# Reading a Minibinder Interface, Side Chain by Side Chain

A tryptophan with a phenylalanine two positions along marks one loop of our target, a bacterial DUF192 domain-containing protein. What should a 93-residue minibinder offer this loop and the surface around it?

Target sequence: MVGTSGDYLVAFNRSRQREIAAKVLKAEDYQSRSQGLLGKGAMDPQEGLWIIPCPMIHTFFMKFAIDVLFLNRDLKVVRVMENLRPWRLSPWVFKAHSVLELAAGTVGGLTCVGDQIEIR

Starting binder: MKKFFFHRLYFFFPPKGKKSKKEQLYDFFEIMYDYIVKLLKNSENKEEDLDKMLEAFYEVVEEFIKENGIPDDEEMEEFLEELERRLRRFLRQ

Predicted complex (target, then binder):
């Protein structure tokens, strides 16, 4: 019997009809699973980390920049941060319920505040 | 091997959520103090890392003040200075 990994989700921008990332992991305790990323120095373009709940993030001790989408409970984008460099703290985004962290460059100015995201 | 600190910063709001923006900012100061202390325990270069964390922290505070129209307040400035002094004393233990 062949098992399929059910851990990966796909993030899709429904407002733009564009796939954002196809290897998205949902994290409630990301630190225990982030070790592989530390060893590689970057995220692959298809990788994403969906952190829920989460209204604020930091990049202390990171080695690479990331793109970040802040999402409300309906998965609508409420804030976009592109190329968030190491040793930064995000704004406190009160309207956010979760965040989607992506490889730097993945947003590319193509996902905007107000866009409807689907993560499944 | 280095650990990622993709930490979920969870604000524990009072159940009613009736705090003013200024009061919320003071809660944020205390939460960030505790959090920075935790991060410094993993730091190999504690003073330099604290400097970088404080720079990031003050930048966010300044932005929050501007976005929310919080008046210039000497009491708040004194509180932030004391908070930094507390962090520096923590390093010397």
């Amino acid at each position: 019997m062949v098992g399929t990994s059910g851990d990966y989700l796909v993030a899709f921008n429904r407002s733009r009809q564009r796939e954002i990332a196809a290897k998205v992991l949902k994290a409630e305790d990301y630190q225990s699973r982030s070790q592989g990323l530390l060893g590689k120095g970057a995220m692959d373009p298809q990788e994403g980390l969906w952190i829920i709940p989460c209204p604020m993030i930091h990049t202390f001790f990171m080695k690479f920049a990331i793109d970040v989408l802040f999402l409300n409970r309906d998965l609508k984008v409420v804030r976009v941060m592109e190329n968030l460099r190491p040793w930064r703290l995000s704004p406190w985004v009160f309207k956010a319920h979760s965040v989607l962290e992506l490889a730097a460059g993945t947003v590319g100015g193509l996902t905007c505040v107000g866009d409807q995201i689907e993560i499944r | 091997m280095k650990k990622f600190f993709f930490h979920r910063l969870y604000f524990f709001f009072p159940p009613k959520g009736k705090k003013s923006k200024k009061e919320q900012l003071y809660d944020f100061f205390e939460i960030m103090y505790d959090y920075i202390v935790k991060l410094l325990k993993n730091s190999e270069n504690k003073e330099e890392d604290l400097d970088k964390m404080l720079e990031a922290f003050y930048e966010v505070v300044e932005e929050f003040i501007k976005e929310n129209g919080i008046p210039d307040d000497e009491e708040m400035e004194e509180f932030l200075e004391e908070l930094e002094r507390r962090l520096r004393r923590f390093l010397r233990q």

All structures and outcomes here are computed predictions, not measurements. Each mutant is built from, and compared with, the best design so far, called the reference. Substitutions are always in the binder.

## F5N and Y35L

Problem: Loop residue Phe5 grazes target His58 and Phe61, while Tyr35, in helix 1, lies against His58 and hydrogen-bonds to it. Is the double mutant's predicted binding stronger or weaker?

Solution: Stronger, and it becomes the reference. Asn5 has no lasting contact and Leu35 only brushes His58. The binder resettles, adding contacts with target Leu89 and Phe61 and losing one with Leu38. That repositioning may help, but neither substitution can be credited alone.

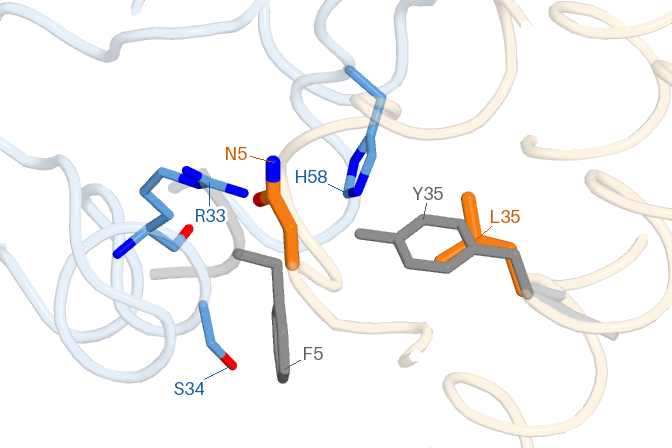
F5N and Y35L near target Arg33, Ser34 and His58, with the old binder overlaid on the new pose: old side chains gray, new orange, target blue. In every panel, a dashed line is a polar contact in that particular model; the text goes by what most predictions agree on, which may be fewer bonds.

## F13M

Problem: Loop residue Phe13 touches target Pro55, Met56, Trp92 and Phe94. Is the F13M mutant a stronger or weaker predicted binder than the reference?

Solution: Neither; it is about on par. Met13 reaches only target Pro53 and Pro55, but the binder moves so that its Pro14 and Gln24 meet Phe94, perhaps compensating.

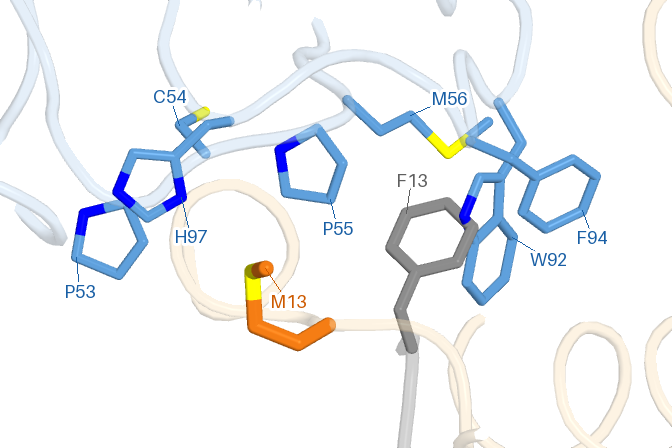
F13M with target Pro53, Pro55, Met56, Trp92 and Phe94.

## K3S and F13L

Problem: Loop residue Lys3 has no persistent partner, and Phe13 still has its hydrophobic patch. Do these substitutions make the modelled binder stickier?

Solution: No, about equally sticky. Ser3 stays free and Leu13 merely skims target Pro55. Apparently position 13 can do without its ring.

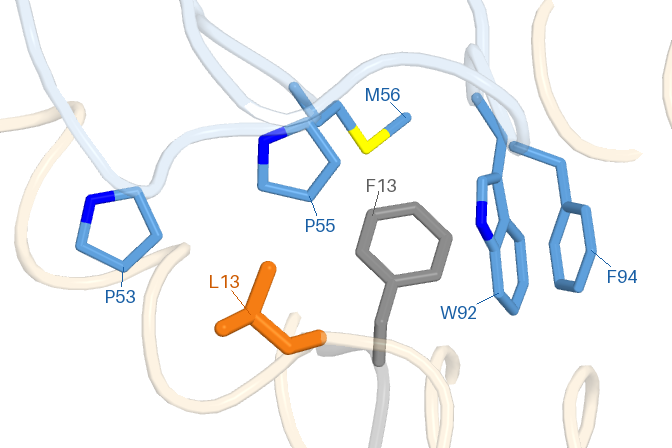
F13L with target Pro55, Met56, Trp92 and Phe94.

## Q24L

Problem: Gln24, in helix 1, lightly touches target Trp92 and Phe94. Going by the prediction, should Q24L be avoided?

Solution: No, it boosts predicted binding and joins the reference. Leu24 nestles against both rings, whose nonpolar faces probably suit a hydrocarbon better than a polar amide.

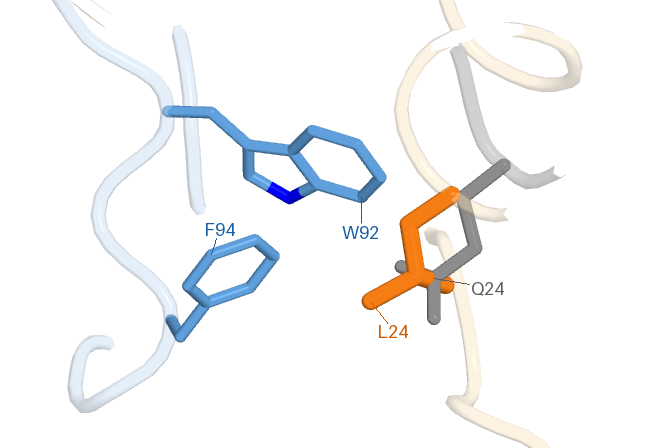
Q24L with target Trp92 and Phe94.

## K16Y

Problem: Loop residue Lys16 has no regular contact with the target. Which word fits the K16Y mutant's predicted binding, stronger or weaker?

Solution: Stronger, so Tyr16 is carried forward. It rests against target Trp92 and Phe94 and hydrogen-bonds to Trp92. Tyrosine likely fits because it offers both a flat ring and a polar hydroxyl.

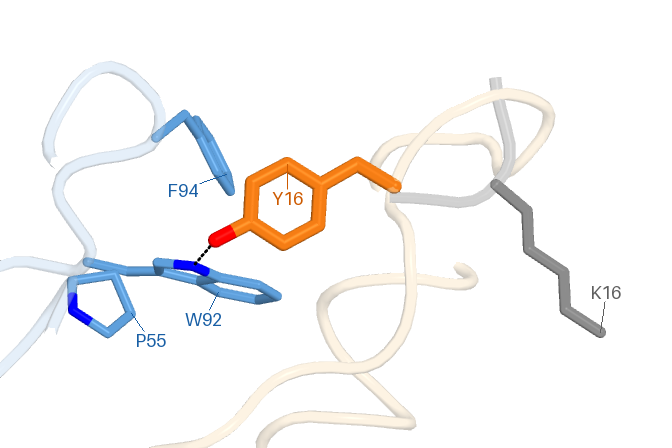
K16Y with target Pro55, Trp92 and Phe94.

## F6Y

Problem: Loop residue Phe6 just grazes target Ser34. Is F6Y expected to bind more or less strongly than the reference?

Solution: Neither, so Phe6 stays. Tyr6 finds no lasting target partner for its added hydroxyl.

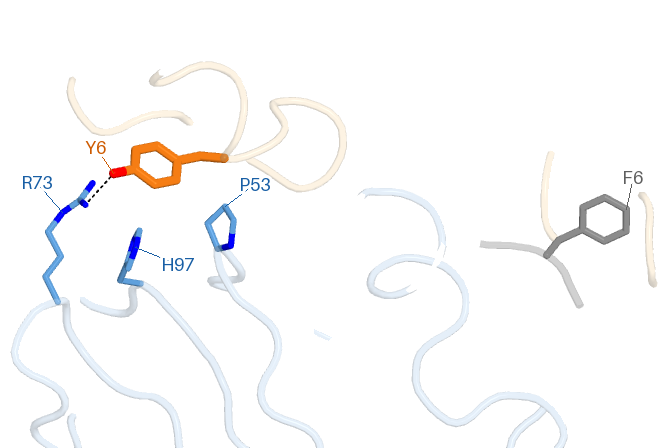
F6Y, with the old binder overlaid on the new pose, and target Pro53, Arg73 and His97.

## E63R

Problem: Glu63, in helix 2, has no consistent target contact in the reference. Does reversing its charge make the modelled binder stickier?

Solution: No, about equally sticky. Arg63 is also unpaired, which probably explains the indifference.

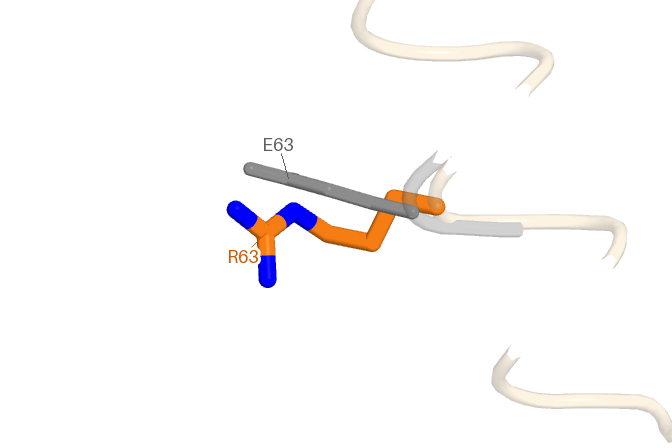
E63R, with no target residue near enough to draw.

## L24I

Problem: Leu24, in helix 1, lies against target Trp92 and Phe94. Should its isomer be avoided?

Solution: Yes, predicted binding drops, and Leu24 stays. Ile24 keeps only Trp92, and the binder's Tyr16 loses its hydrogen bond and packing with that tryptophan. A new contact between binder Phe28 and target Leu89 does not make up for it. Isoleucine branches nearer the backbone, so shape seems to matter alongside hydrophobicity.

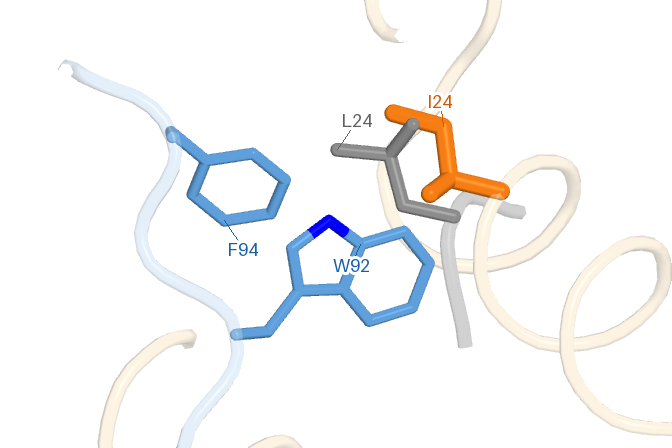
L24I with target Trp92 and Phe94.

## K52R

Problem: Lys52, in helix 2, rests against target Trp87. Pick the word for K52R's predicted binding: stronger or weaker?

Solution: Neither; about equal. Arg52 keeps the contact, plausibly because either long, positive side chain can lie along a ring. Binder Arg8 loses its salt bridge to target Glu101 without evident cost.

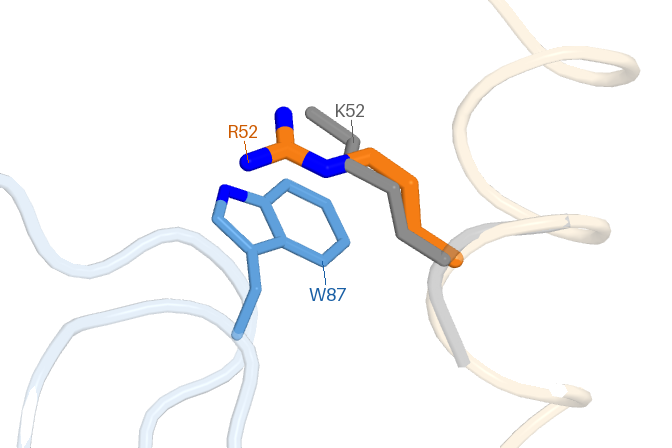
K52R with target Trp87.

## S43E

Problem: Loop residue Ser43 touches target Phe61. Is the S43E mutant a stronger or weaker predicted binder than the reference?

Solution: Neither; they are roughly level. Glu43 still meets Phe61. The binder moves, gaining a backbone hydrogen bond to target His58 and packing with Phe61 and Met56, yet these additions bring no net benefit.

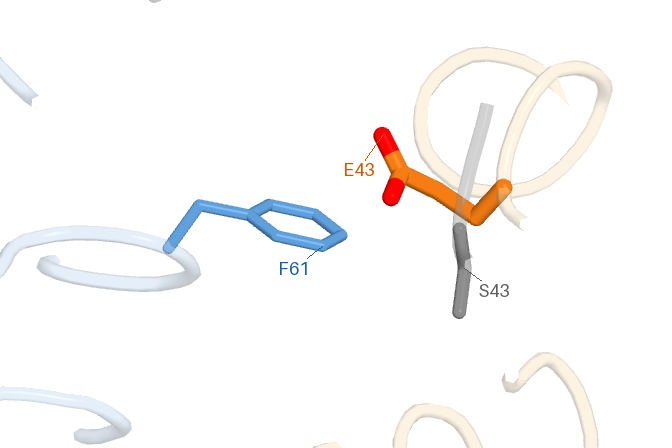
S43E with target Phe61.

## L9V

Problem: Loop residue Leu9 brushes target Tyr30 and His58. Does shortening it make the modelled binder stickier?

Solution: No, much the same. Val9 has no persistent contact, and binder Arg8 again loses its bridge to target Glu101. Leucine's light touch probably contributes little.

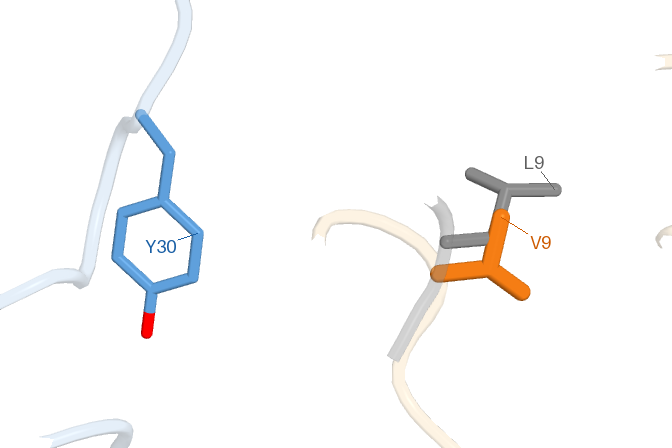
L9V with target Tyr30.

## F4P and L9V

Problem: In the same loop, Phe4 skims target Leu38 and Phe61, and Leu9 skims Tyr30 and His58. Should this pair of substitutions be avoided?

Solution: Not necessarily; it is predicted to be neutral. Pro4 holds no contact, while Val9 now meets Tyr30 and hydrogen-bonds to His58 through the backbone. Valine's differing contacts in these two mutants suggest a loosely positioned loop.

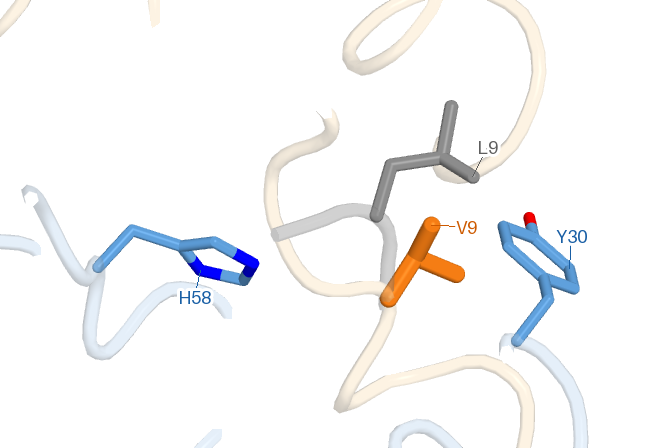
L9V with target Tyr30 and His58.

## F57L

Problem: Phe57, in helix 2, only just reaches target Leu89. Is the F57L mutant's predicted binding stronger or weaker?

Solution: Weaker, so Phe57 stays. Leu57 sits more firmly against Leu89, and binder Glu67 gains a salt bridge to target Arg79. However, binder Ser43 loses target Phe61, and binder Phe64 loses Trp92. The larger ring may brace the binder so that these distant contacts can form.

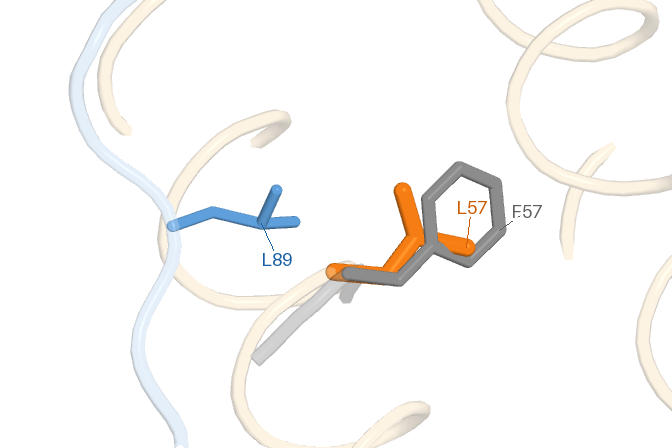
F57L with target Leu89.

## F6V and H7I

Problem: Loop residues Phe6 and His7 both graze target Ser34. Is the double mutant expected to bind more or less strongly than the reference?

Solution: Neither; about on par. The binder changes position, and neither Val6 nor Ile7 keeps a contact, suggesting that both rings are dispensable.

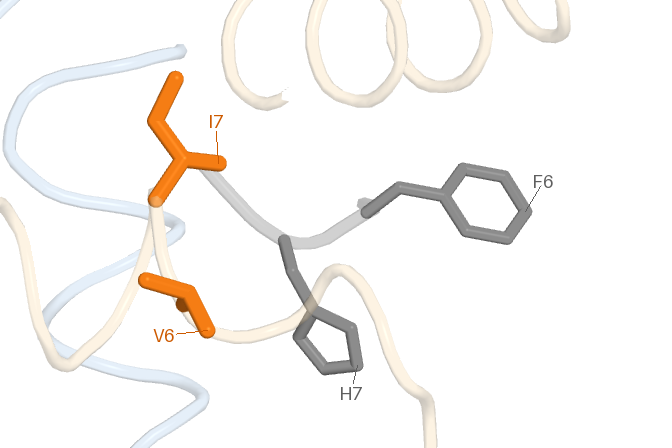
F6V and H7I, with the old binder overlaid on the new pose and no target residue near enough to draw.

## L9I

Problem: Leu9 remains in light contact with target Tyr30 and His58. Does isoleucine make the modelled binder stickier?

Solution: No, about equally sticky. Ile9 forms a backbone hydrogen bond to His58, which needs no particular side chain. Leucine, valine and isoleucine appear interchangeable here.

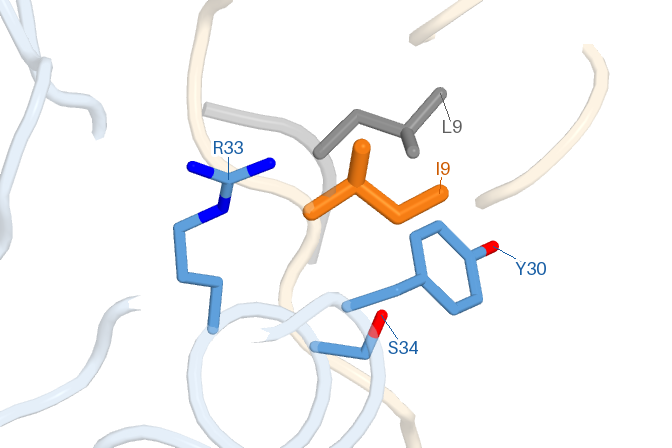
L9I with target Tyr30, Arg33 and Ser34.

## F4V

Problem: Loop residue Phe4 brushes target Leu38 and Phe61. Should F4V be avoided?

Solution: Not necessarily; predicted binding holds level. Val4 settles against Leu38, apparently swapping one minor contact for another.

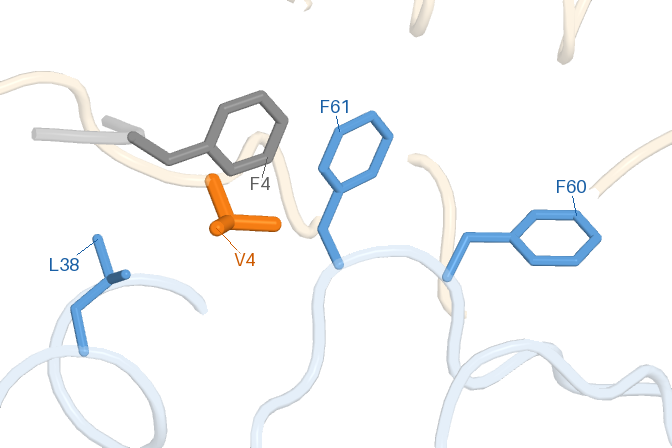
F4V with target Leu38, Phe60 and Phe61.

## Y10F

Problem: Loop residue Tyr10 lies against target Arg33 and Cys54. Without its hydroxyl, is predicted binding stronger or weaker?

Solution: Neither; about equal. The binder shifts and Phe10 has no lasting partner. The contacts do not explain why this loss is tolerated.

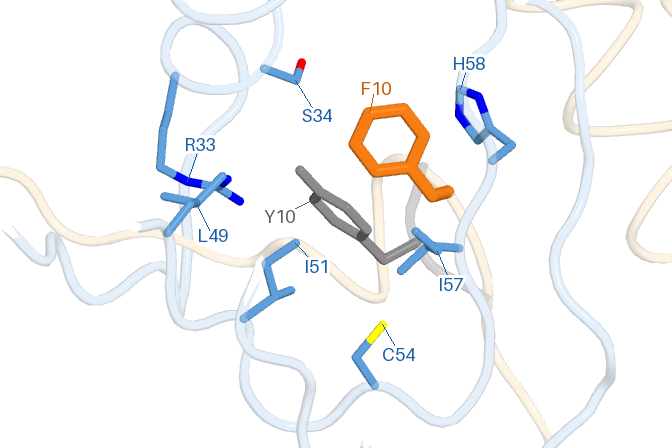
Y10F with target Arg33, Ser34, Cys54 and His58.

## F11L and S43E

Problem: Loop residue Phe11 touches target Met56, Ile57 and Leu89, while Ser43 touches Phe61. Is this mutant a stronger or weaker predicted binder than the reference?

Solution: Neither, and the reference stands. Leu11 keeps only Met56, and Glu43 keeps Phe61. As with S43E alone, binder Leu9 gains a backbone hydrogen bond to target His58 and binder Met53 reaches Phe61, possibly offsetting the smaller side chain.

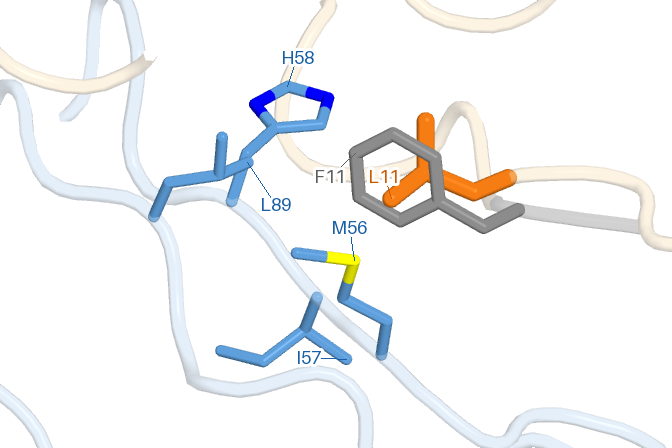
F11L with target Met56, Ile57, His58 and Leu89.

## What the target asks of a binder

The best design carries F5N, Y35L, Q24L and K16Y. Its predicted binding is far stronger than that of the start, and its interface is modelled with confidence.

Final binder: MKKFNFHRLYFFFPPYGKKSKKELLYDFFEIMYDLIVKLLKNSENKEEDLDKMLEAFYEVVEEFIKENGIPDDEEMEEFLEELERRLRRFLRQ

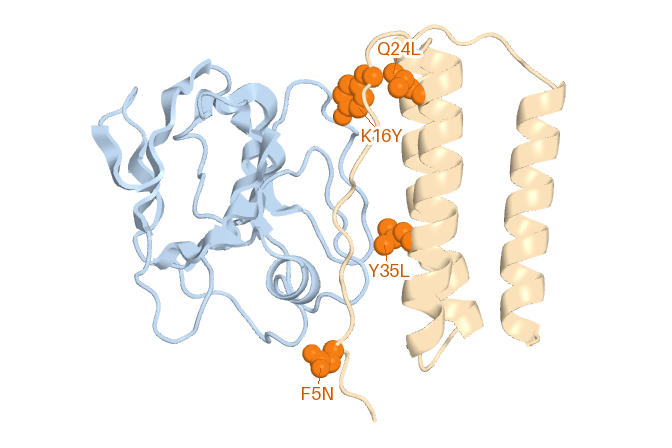
The final complex, target pale blue and binder pale orange, with substituted side chains as orange spheres.

Above all, the predictions favor covering target Trp92 and Phe94, using leucine at binder position 24 and a hydrogen-bonding tyrosine at 16, with Phe64 alongside.

The rest of the modelled interface is largely hydrophobic. Binder Phe11, Phe13 and Phe28 cover target Met56; Met32 and Val60 meet Leu89; Leu35 meets His58; and Leu39 and Met53 reach the patch of Phe60, Phe61 and Trp87. Salt bridges link binder Glu59 to target Arg88 and binder Arg8 to target Glu101, although the latter seems expendable.

The predictions argue against isoleucine or glutamine at 24, lysine at 16 and leucine at 57. They show little to gain from further substitutions of the kinds tried in the binder's N-terminal loop through position 13, or at 43, 52 and 63. An added contact is best judged together with what happens to the rest of the interface, especially around target Trp92.